# A minibinder at the arginine-rich strand of a putative nuclease

Arginine is the signature residue of this site, recurring along one short strand of a putative nuclease from a putative toxin-antitoxin system of Longimicrobium. Mutants of an 89-residue minibinder against this target were each compared with the working design, the best one up to that point. All structures and binding outcomes described here were computed, not measured.

Target sequence: MRFLADENVSALSVTLLRAANLDIESVAELAPGSADTDVLALARATGRVLITQDRDFGELIYYRGAPAPRAVIYIRRGPADLTAVGHAVAALVNSTELEITGYFTVVYEDRIRQRRLPS

Starting binder: QRNYAPGEDYFDLEFDQRFDARGRLTSYTANLVVNLGGVRHPFEFRFTAAELRRMGIDPRRFTRRLVRLAAAGDVAAIYALARAVRRAQ

Modelled complex:
Amino acid sequence: MRFLADENVSALSVTLLRAANLDIESVAELAPGSADTDVLALARATGRVLITQDRDFGELIYYRGAPAPRAVIYIRRGPADLTAVGHAVAALVNSTELEITGYFTVVYEDRIRQRRLPS
Amino acid sequence: QRNYAPGEDYFDLEFDQRFDARGRLTSYTANLVVNLGGVRHPFEFRFTAAELRRMGIDPRRFTRRLVRLAAAGDVAAIYALARAVRRAQ
């Protein structure tokens, strides 16, 4: 499973996920300043699971008709912990109870919501 | 909700998993809509962790089953599954 971190995902989280042997690229490194529509297109073109803390991707996919990537992981955690995204993604990837591929996954403190991506 | 063309067949699945302070699953809810031939078929499957254990239901396998049935447009099988789940609860 291969990942693309949106620009707002901290460098510390990207480093943690790489140290866990995840194949992850970062928009902050590859294409800083990219618009959300371009980030979404990049995730789709590269077959990468999009990781983001930006709420606008759901609107693009579900209400604006943007073609979905393989999966989206949207972390809704406070900004105070720069490692929160890293730990949340690692937990999801190691889960035996959750399917990531084909879903828009929203991670809260004590709750996970998932919605099937449009085909 | 994604905007669909009039008369378009589709399905939409959303589910919610809740956890206690120790990170253990406490509930699983799946909300499925299958729109087939212009008719909207809604389904809700709601389980506590205790029900999942007692009934031998793996949430990941259950979700894959819902996706497979919905993608096939097999609403009769989904209605049958809903009845079986209610009887076991």
């Amino acid at each position: 499973m291969r990942f693309l971190a949106d620009e707002n995902v901290s460098a510390l989280s990207v480093t943690l996920l790489r140290a866990a042997n995840l194949d992850i690229e970062s928009v902050a490194e590859l294409a800083p300043g990219s618009a959300d529509t371009d980030v979404l297109a990049l995730a789709r073109a590269t077959g990468r699971v999009l990781i983001t803390q930006d709420r606008d991707f759901g609107e693009l996919i579900y209400y604006r008709g943007a073609p979905a990537p393989r999966a989206v992981i949207y972390i809704r955690r406070g900004p105070a912990d720069l490692t929160a995204v890293g730990h949340a993604v690692a937990a999801l990837v190691n889960s035996t109870e959750l399917e990531i591929t084909g879903y828009f996954t929203v991670v809260y403190e004590d709750r996970i919501r998932q919605r099937r991506l449009p085909s | 909700q994604r905007n669909y063309a009039p008369g378009e067949d589709y399905f939409d699945l959303e589910f919610d998993q809740r956890f206690d302070a120790r990170g253990r699953l406490t509930s699983y809810t799946a909300n499925l809509v299958v729109n087939l031939g212009g008719v909207r078929h809604p389904f809700e499957f709601r389980f506590t962790a205790a029900e999942l254990r007692r009934m031998g239901i793996d949430p990941r396998r259950f979700t894959r089953r819902l996706v497979r049935l919905a993608a096939a447009g097999d609403v009769a099988a989904i209605y049958a599954l809903a009845r079986a789940v209610r009887r076991a609860q």

In the starting model, the binder's first strand paired with target residues D110 to R116, while its second helix met the target loop carrying E97 and E99.

## 1. Q17→L

Binder Q17, in the first strand, shared a backbone hydrogen bond with target I112. With leucine there, predicted affinity was higher, and the mutant became the working design. L17 kept the bond and also lay against target L98, which suggests a gain from burying nonpolar surface.

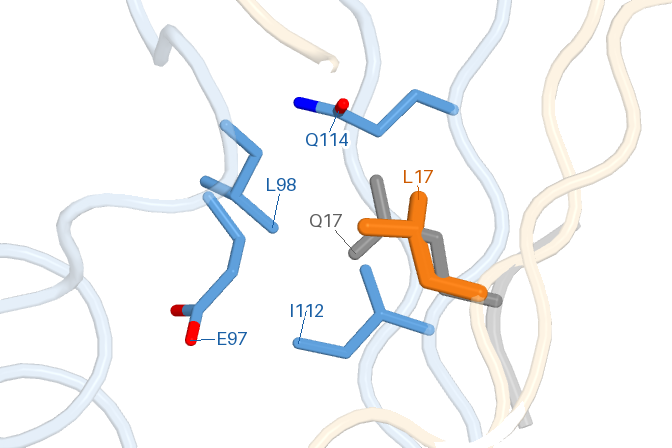
Q17→L, with the old side chain gray, the new one orange, and target E97, L98, I112 and Q114 blue. These views use one predicted model apiece and draw its polar contacts as dashes; only those that persist from model to model count as bonds in the text.

## 2. L17→D

Aspartate replaced the same leucine, which touched target L98 and paired with I112. The mutant was a far poorer predicted binder and was dropped. No reliable binding arrangement emerged, probably because a carboxylate is costly to strip of water beside nonpolar side chains.

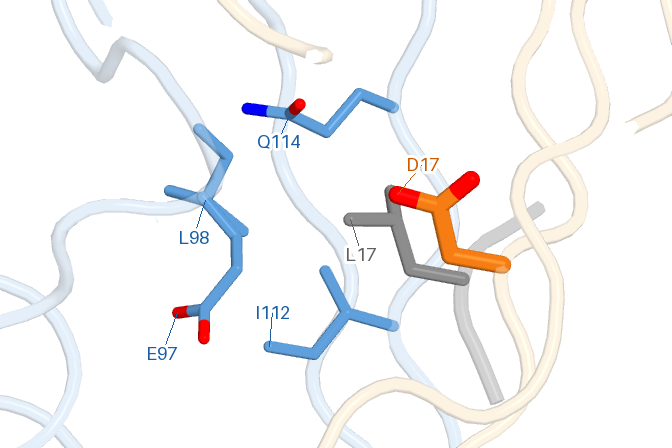
L17→D laid onto the earlier design's pose, near target L98 and I112.

## 3. L13→Y

Binder L13, earlier in the strand, bonded to target R116 through the backbone. Tyrosine made binding much less likely, by the model, so leucine stayed. The binder could not be placed with confidence. The larger ring may not have fitted, though the backbone contact alone does not explain the loss.

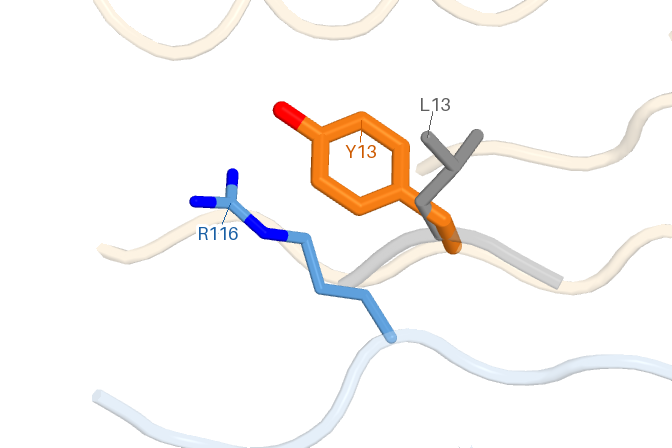
L13→Y beside target R116.

## 4. P59→H

Binder P59, in the second helix, only grazed target E97. The modelled interaction got weaker with histidine, and proline was retained. H59 leaned on E97 and hydrogen-bonded to its backbone, while binder E14 switched its salt bridge from target R115 to R113 and binder F19 stopped packing against target D110. The local gain may have disturbed the strand.

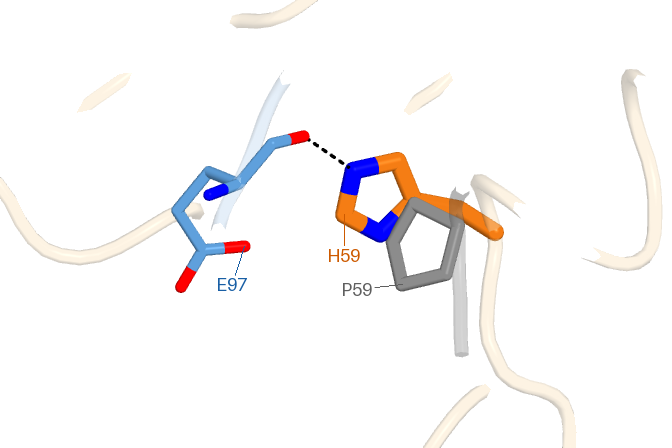
P59→H next to target E97.

## 5. R60→H

The next helix residue, binder R60, rested against target T96 and L98. Histidine was expected to hurt badly and was not kept. The model found no dependable pose, perhaps because a short, rigid ring could not follow the loop as arginine did.

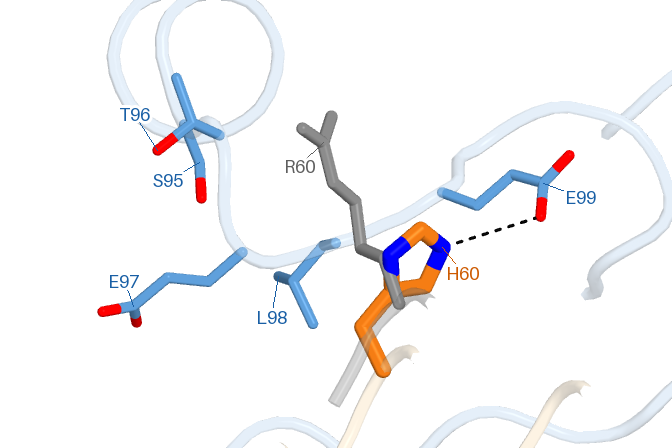
R60→H at the target loop from S95 to E99.

## 6. Q1→Y

At the binder's N-terminus, Q1 hydrogen-bonded to target R115. Predicted affinity was essentially unchanged with tyrosine, and glutamine remained. Y1 packed against the same arginine, apparently an even trade.

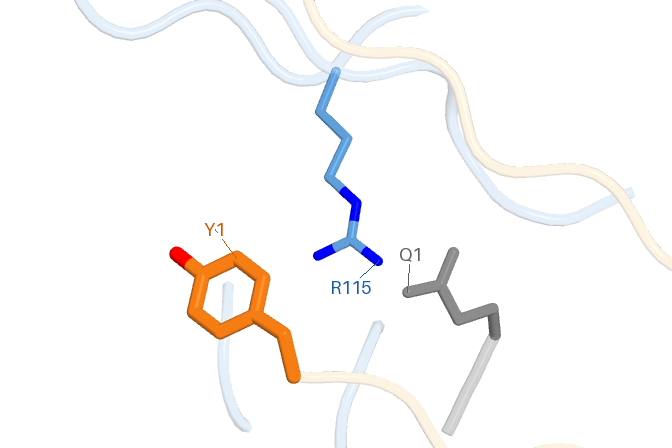
Q1→Y near target R115, with the old binder laid onto the new pose.

## 7. Q1→I, D16→A and R18→G

Binder Q1 bonded to target R115, D16 formed salt bridges with target R111 and R113, and R18 lay against target R111 despite their like charges. Predicted affinity was far lower for the triple mutant, which was set aside. The new residues scarcely reached the target, and binder E14 lost its bridge to R115. Lost charge pairing and glycine's poor fit to strands are both plausible causes.

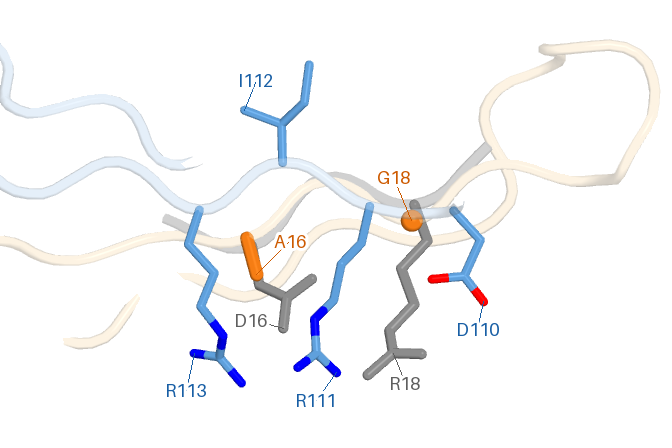
D16→A and R18→G opposite target D110 to R113.

## 8. L13→H, F15→D and T63→P

Binder L13 and F15 paired with target R116 and Q114 respectively, and both F15 and the binder's helical T63 touched target Y103. Together the changes made a far poorer predicted binder, and none was kept. No convincing complex formed. Proline may have broken the helix, but the strand changes could equally be responsible.

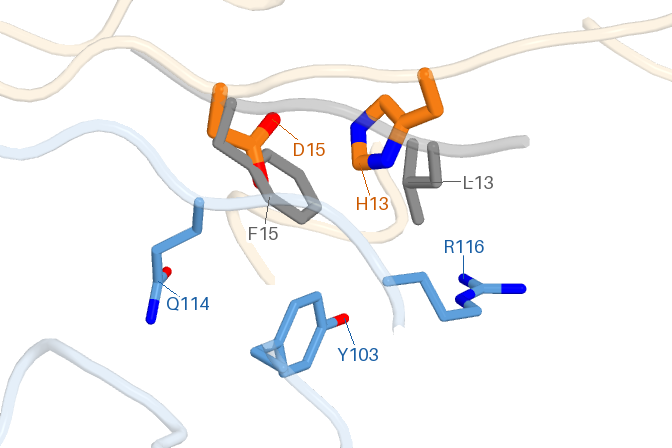
F15→D and L13→H with target Y103, Q114 and R116.

## 9. D12→G, D58→H and R60→F

Binder D12 formed a salt bridge with target R115, D58 brushed target T96 from a loop, and R60 lay on target T96 and L98. The mutant was far less likely to bind, by the model, and was discarded. Its placement was uncertain, possibly because the strand and helix lost their holds together.

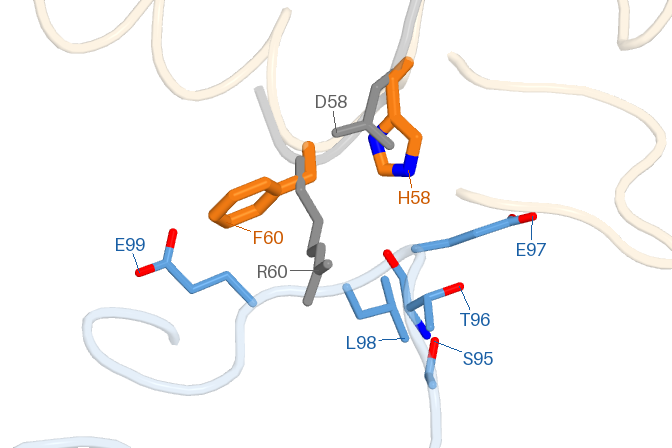
R60→F and D58→H beside target S95 to E99.

## 10. D16→Y

Binder D16, the strand's salt-bridge partner for target R111 and R113, became tyrosine. The modelled interaction weakened, so aspartate stayed. Y16 rested on R113 without either bridge, suggesting that these arginines were better served by a negative charge than by a ring.

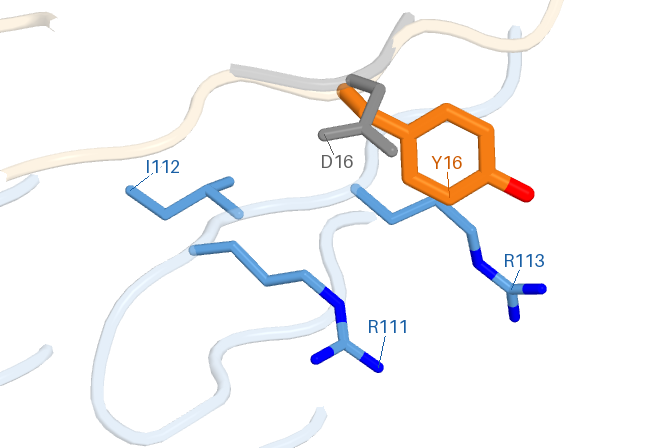
D16→Y facing target R111, I112 and R113.

## 11. F15→Q

Binder F15 packed against target Y103 and Q114 and paired with the Q114 backbone. Glutamine gave a far better predicted binder, which became the working design. Q15 gave up the packing on Y103, kept the Q114 contacts and added a further hydrogen bond to that residue. An amide, able to donate and accept hydrogen bonds, probably suited this polar neighbor better than a phenyl ring.

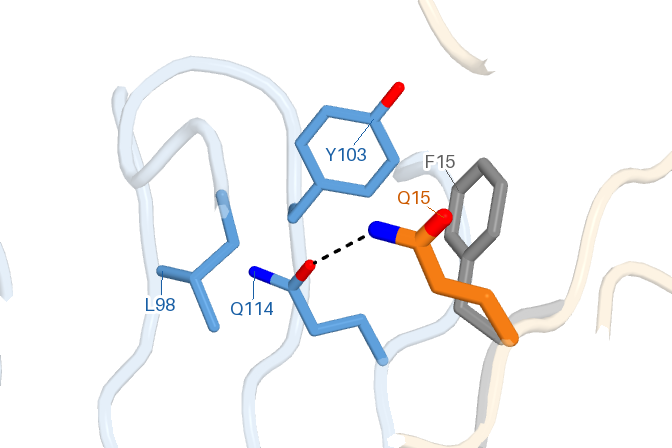
F15→Q among target L98, Y103 and Q114.

## 12. F11→H, L17→I and F19→M

Along the binder strand, F11 lay on target R116, L17 on target L98, and F19 on target D110 and I112. The combination was expected to hurt greatly and was rejected. H11 had no lasting contact, I17 preserved leucine's contacts, and M19 kept a backbone bond to D110 while packing on target R111 and I112. Losing both phenyl rings may have mattered, but no change was tested alone.

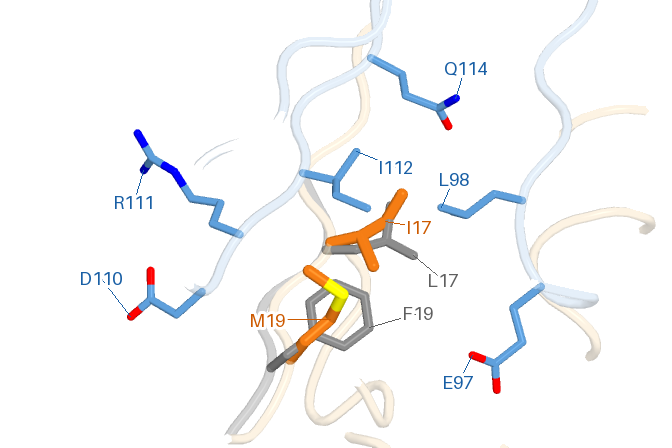
L17→I and F19→M near target L98, D110, R111 and I112.

## 13. R60→N

In the working design, binder R60 now bonded to the backbone of target E97, touched L98 and formed a salt bridge with E99. Predicted affinity was lower with asparagine, and arginine was retained. N60 touched E97 and L98 but made neither the bond nor the bridge. As with histidine, reach and charge were probably lacking.

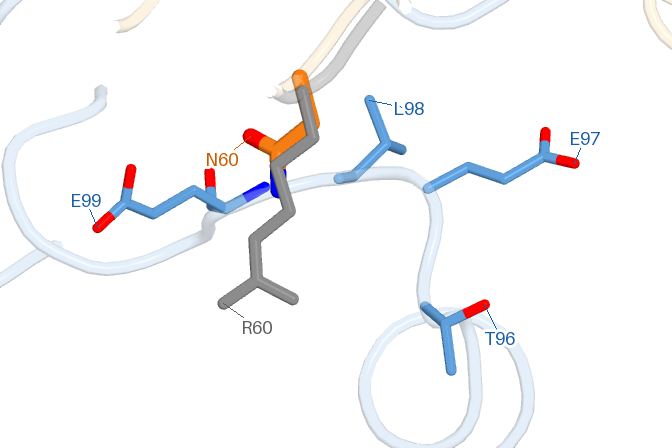
R60→N against target T96 to E99.

## 14. F19→Y

Binder F19 paired with the backbone of target D110 and packed against D110 and I112. Tyrosine left the modelled interaction about as strong as before, and the working design stood. Y19 reproduced those contacts, so the hydroxyl seemed to add little.

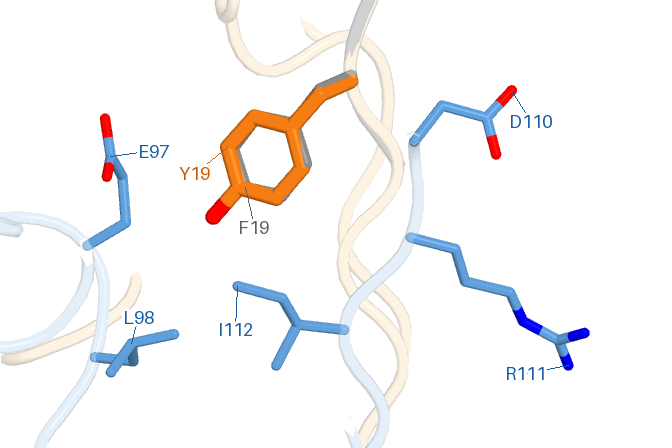
F19→Y with target E97, D110 and I112.

## 15. R2→P, F19→Y and D58→R

Binder loop residues R2 and D58 respectively lay on target Y62 and grazed target T96, while F19 sat against target D110 and I112. This mutant was more likely to bind, by the model, and all three changes entered the working design. P2 packed on target R115, Y19 added a hydrogen bond to target E97, and R58 found no stable partner. Tyrosine alone had been neutral, so the gain presumably involved one or both loop changes.

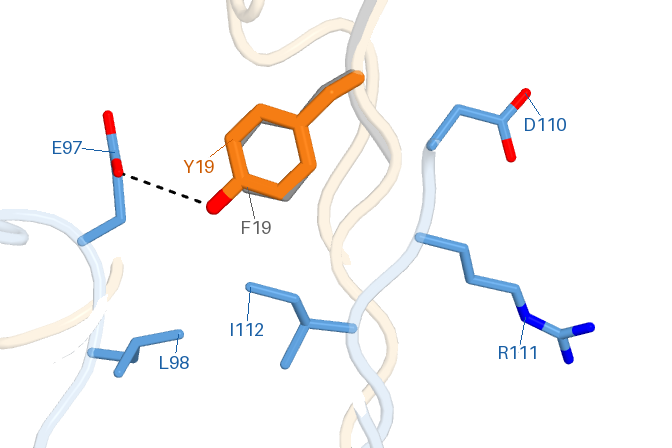
F19→Y in the triple mutant, near target E97, D110 and I112.

## 16. E14→D, R18→E and V67→L

Binder E14 formed a salt bridge with target R115, R18 adjoined target R111, and the helical V67 skimmed target Y103 and R116. The result was a poorer predicted binder, which was not carried forward. D14 touched R115 without the bridge, E18 gained a bridge to R111, and L67 stayed peripheral. Shortening residue 14 may have outweighed the new charge pair, though the effects cannot be separated.

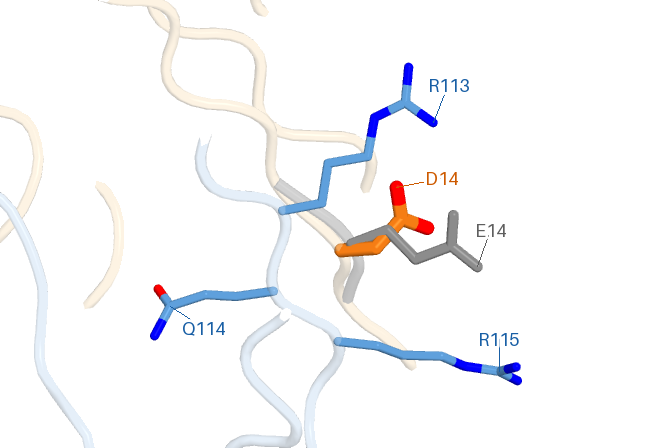
E14→D opposite target R113, Q114 and R115.

## 17. Y19→N

Binder Y19 packed against target D110 and I112 and hydrogen-bonded to E97. Asparagine was expected to hurt, so tyrosine stayed. N19 kept only the backbone bond to D110, implying that a small polar side chain could not replace the ring's surface.

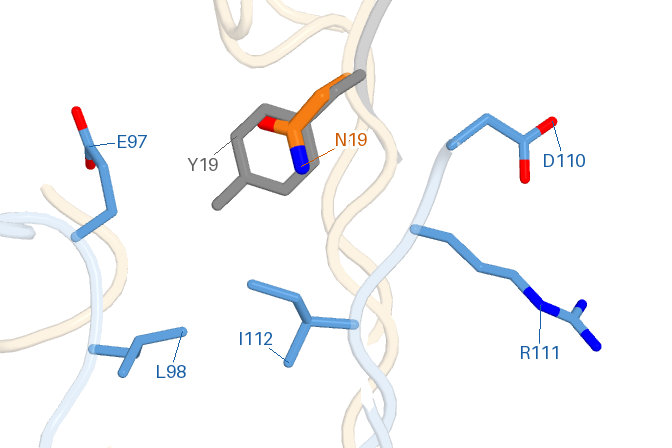
Y19→N beside target E97, D110 and I112.

## 18. V67→A

Binder V67 made only glancing contact with target Y103 and R116. Predicted affinity held about level with alanine, and valine was kept. A67 was just as marginal, consistent with a position at the rim of the interface.

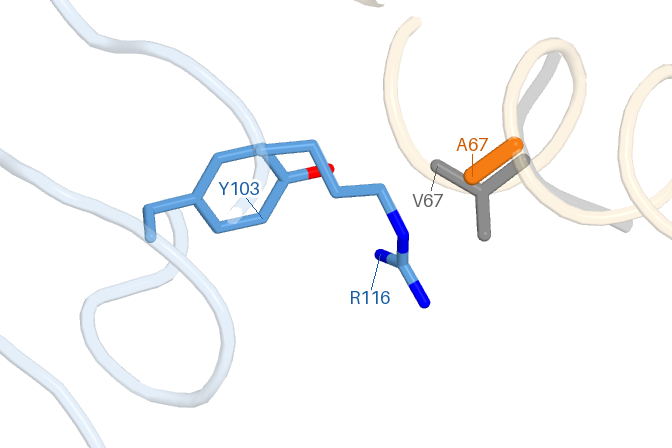
V67→A near target Y103 and R116.

## What the target wants from a binder

The best design overall was mutant 15, a far better predicted binder than the start, with a confidently modelled interface. It carried R2→P, F15→Q, Q17→L, F19→Y and D58→R.

Final binder: QPNYAPGEDYFDLEQDLRYDARGRLTSYTANLVVNLGGVRHPFEFRFTAAELRRMGIRPRRFTRRLVRLAAAGDVAAIYALARAVRRAQ

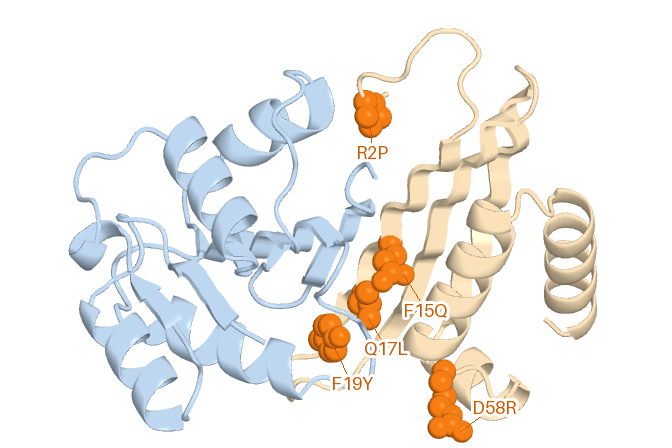
The final complex, with the target pale blue, the binder pale orange, and side chains that differ from the start as orange spheres.

The predictions favor a binder strand whose residues 13, 15, 17 and 19 pair with the backbones of target R116, Q114, I112 and D110. The preferred side chains are leucine at 13, glutamine at 15 to bond with target Q114, leucine at 17 to cover target L98, and an aromatic ring at 19. Acidic residues at binder positions 12, 14 and 16 complement the target's arginines, while binder P59, R60 and R64 hold the loop from target T96 to E99.

The predictions argue against aspartate at binder position 17, tyrosine at 13 or 16, asparagine at 19, histidine at 59 and shorter side chains at 60. Positions 1 and 67 each tolerated the change tried there alone.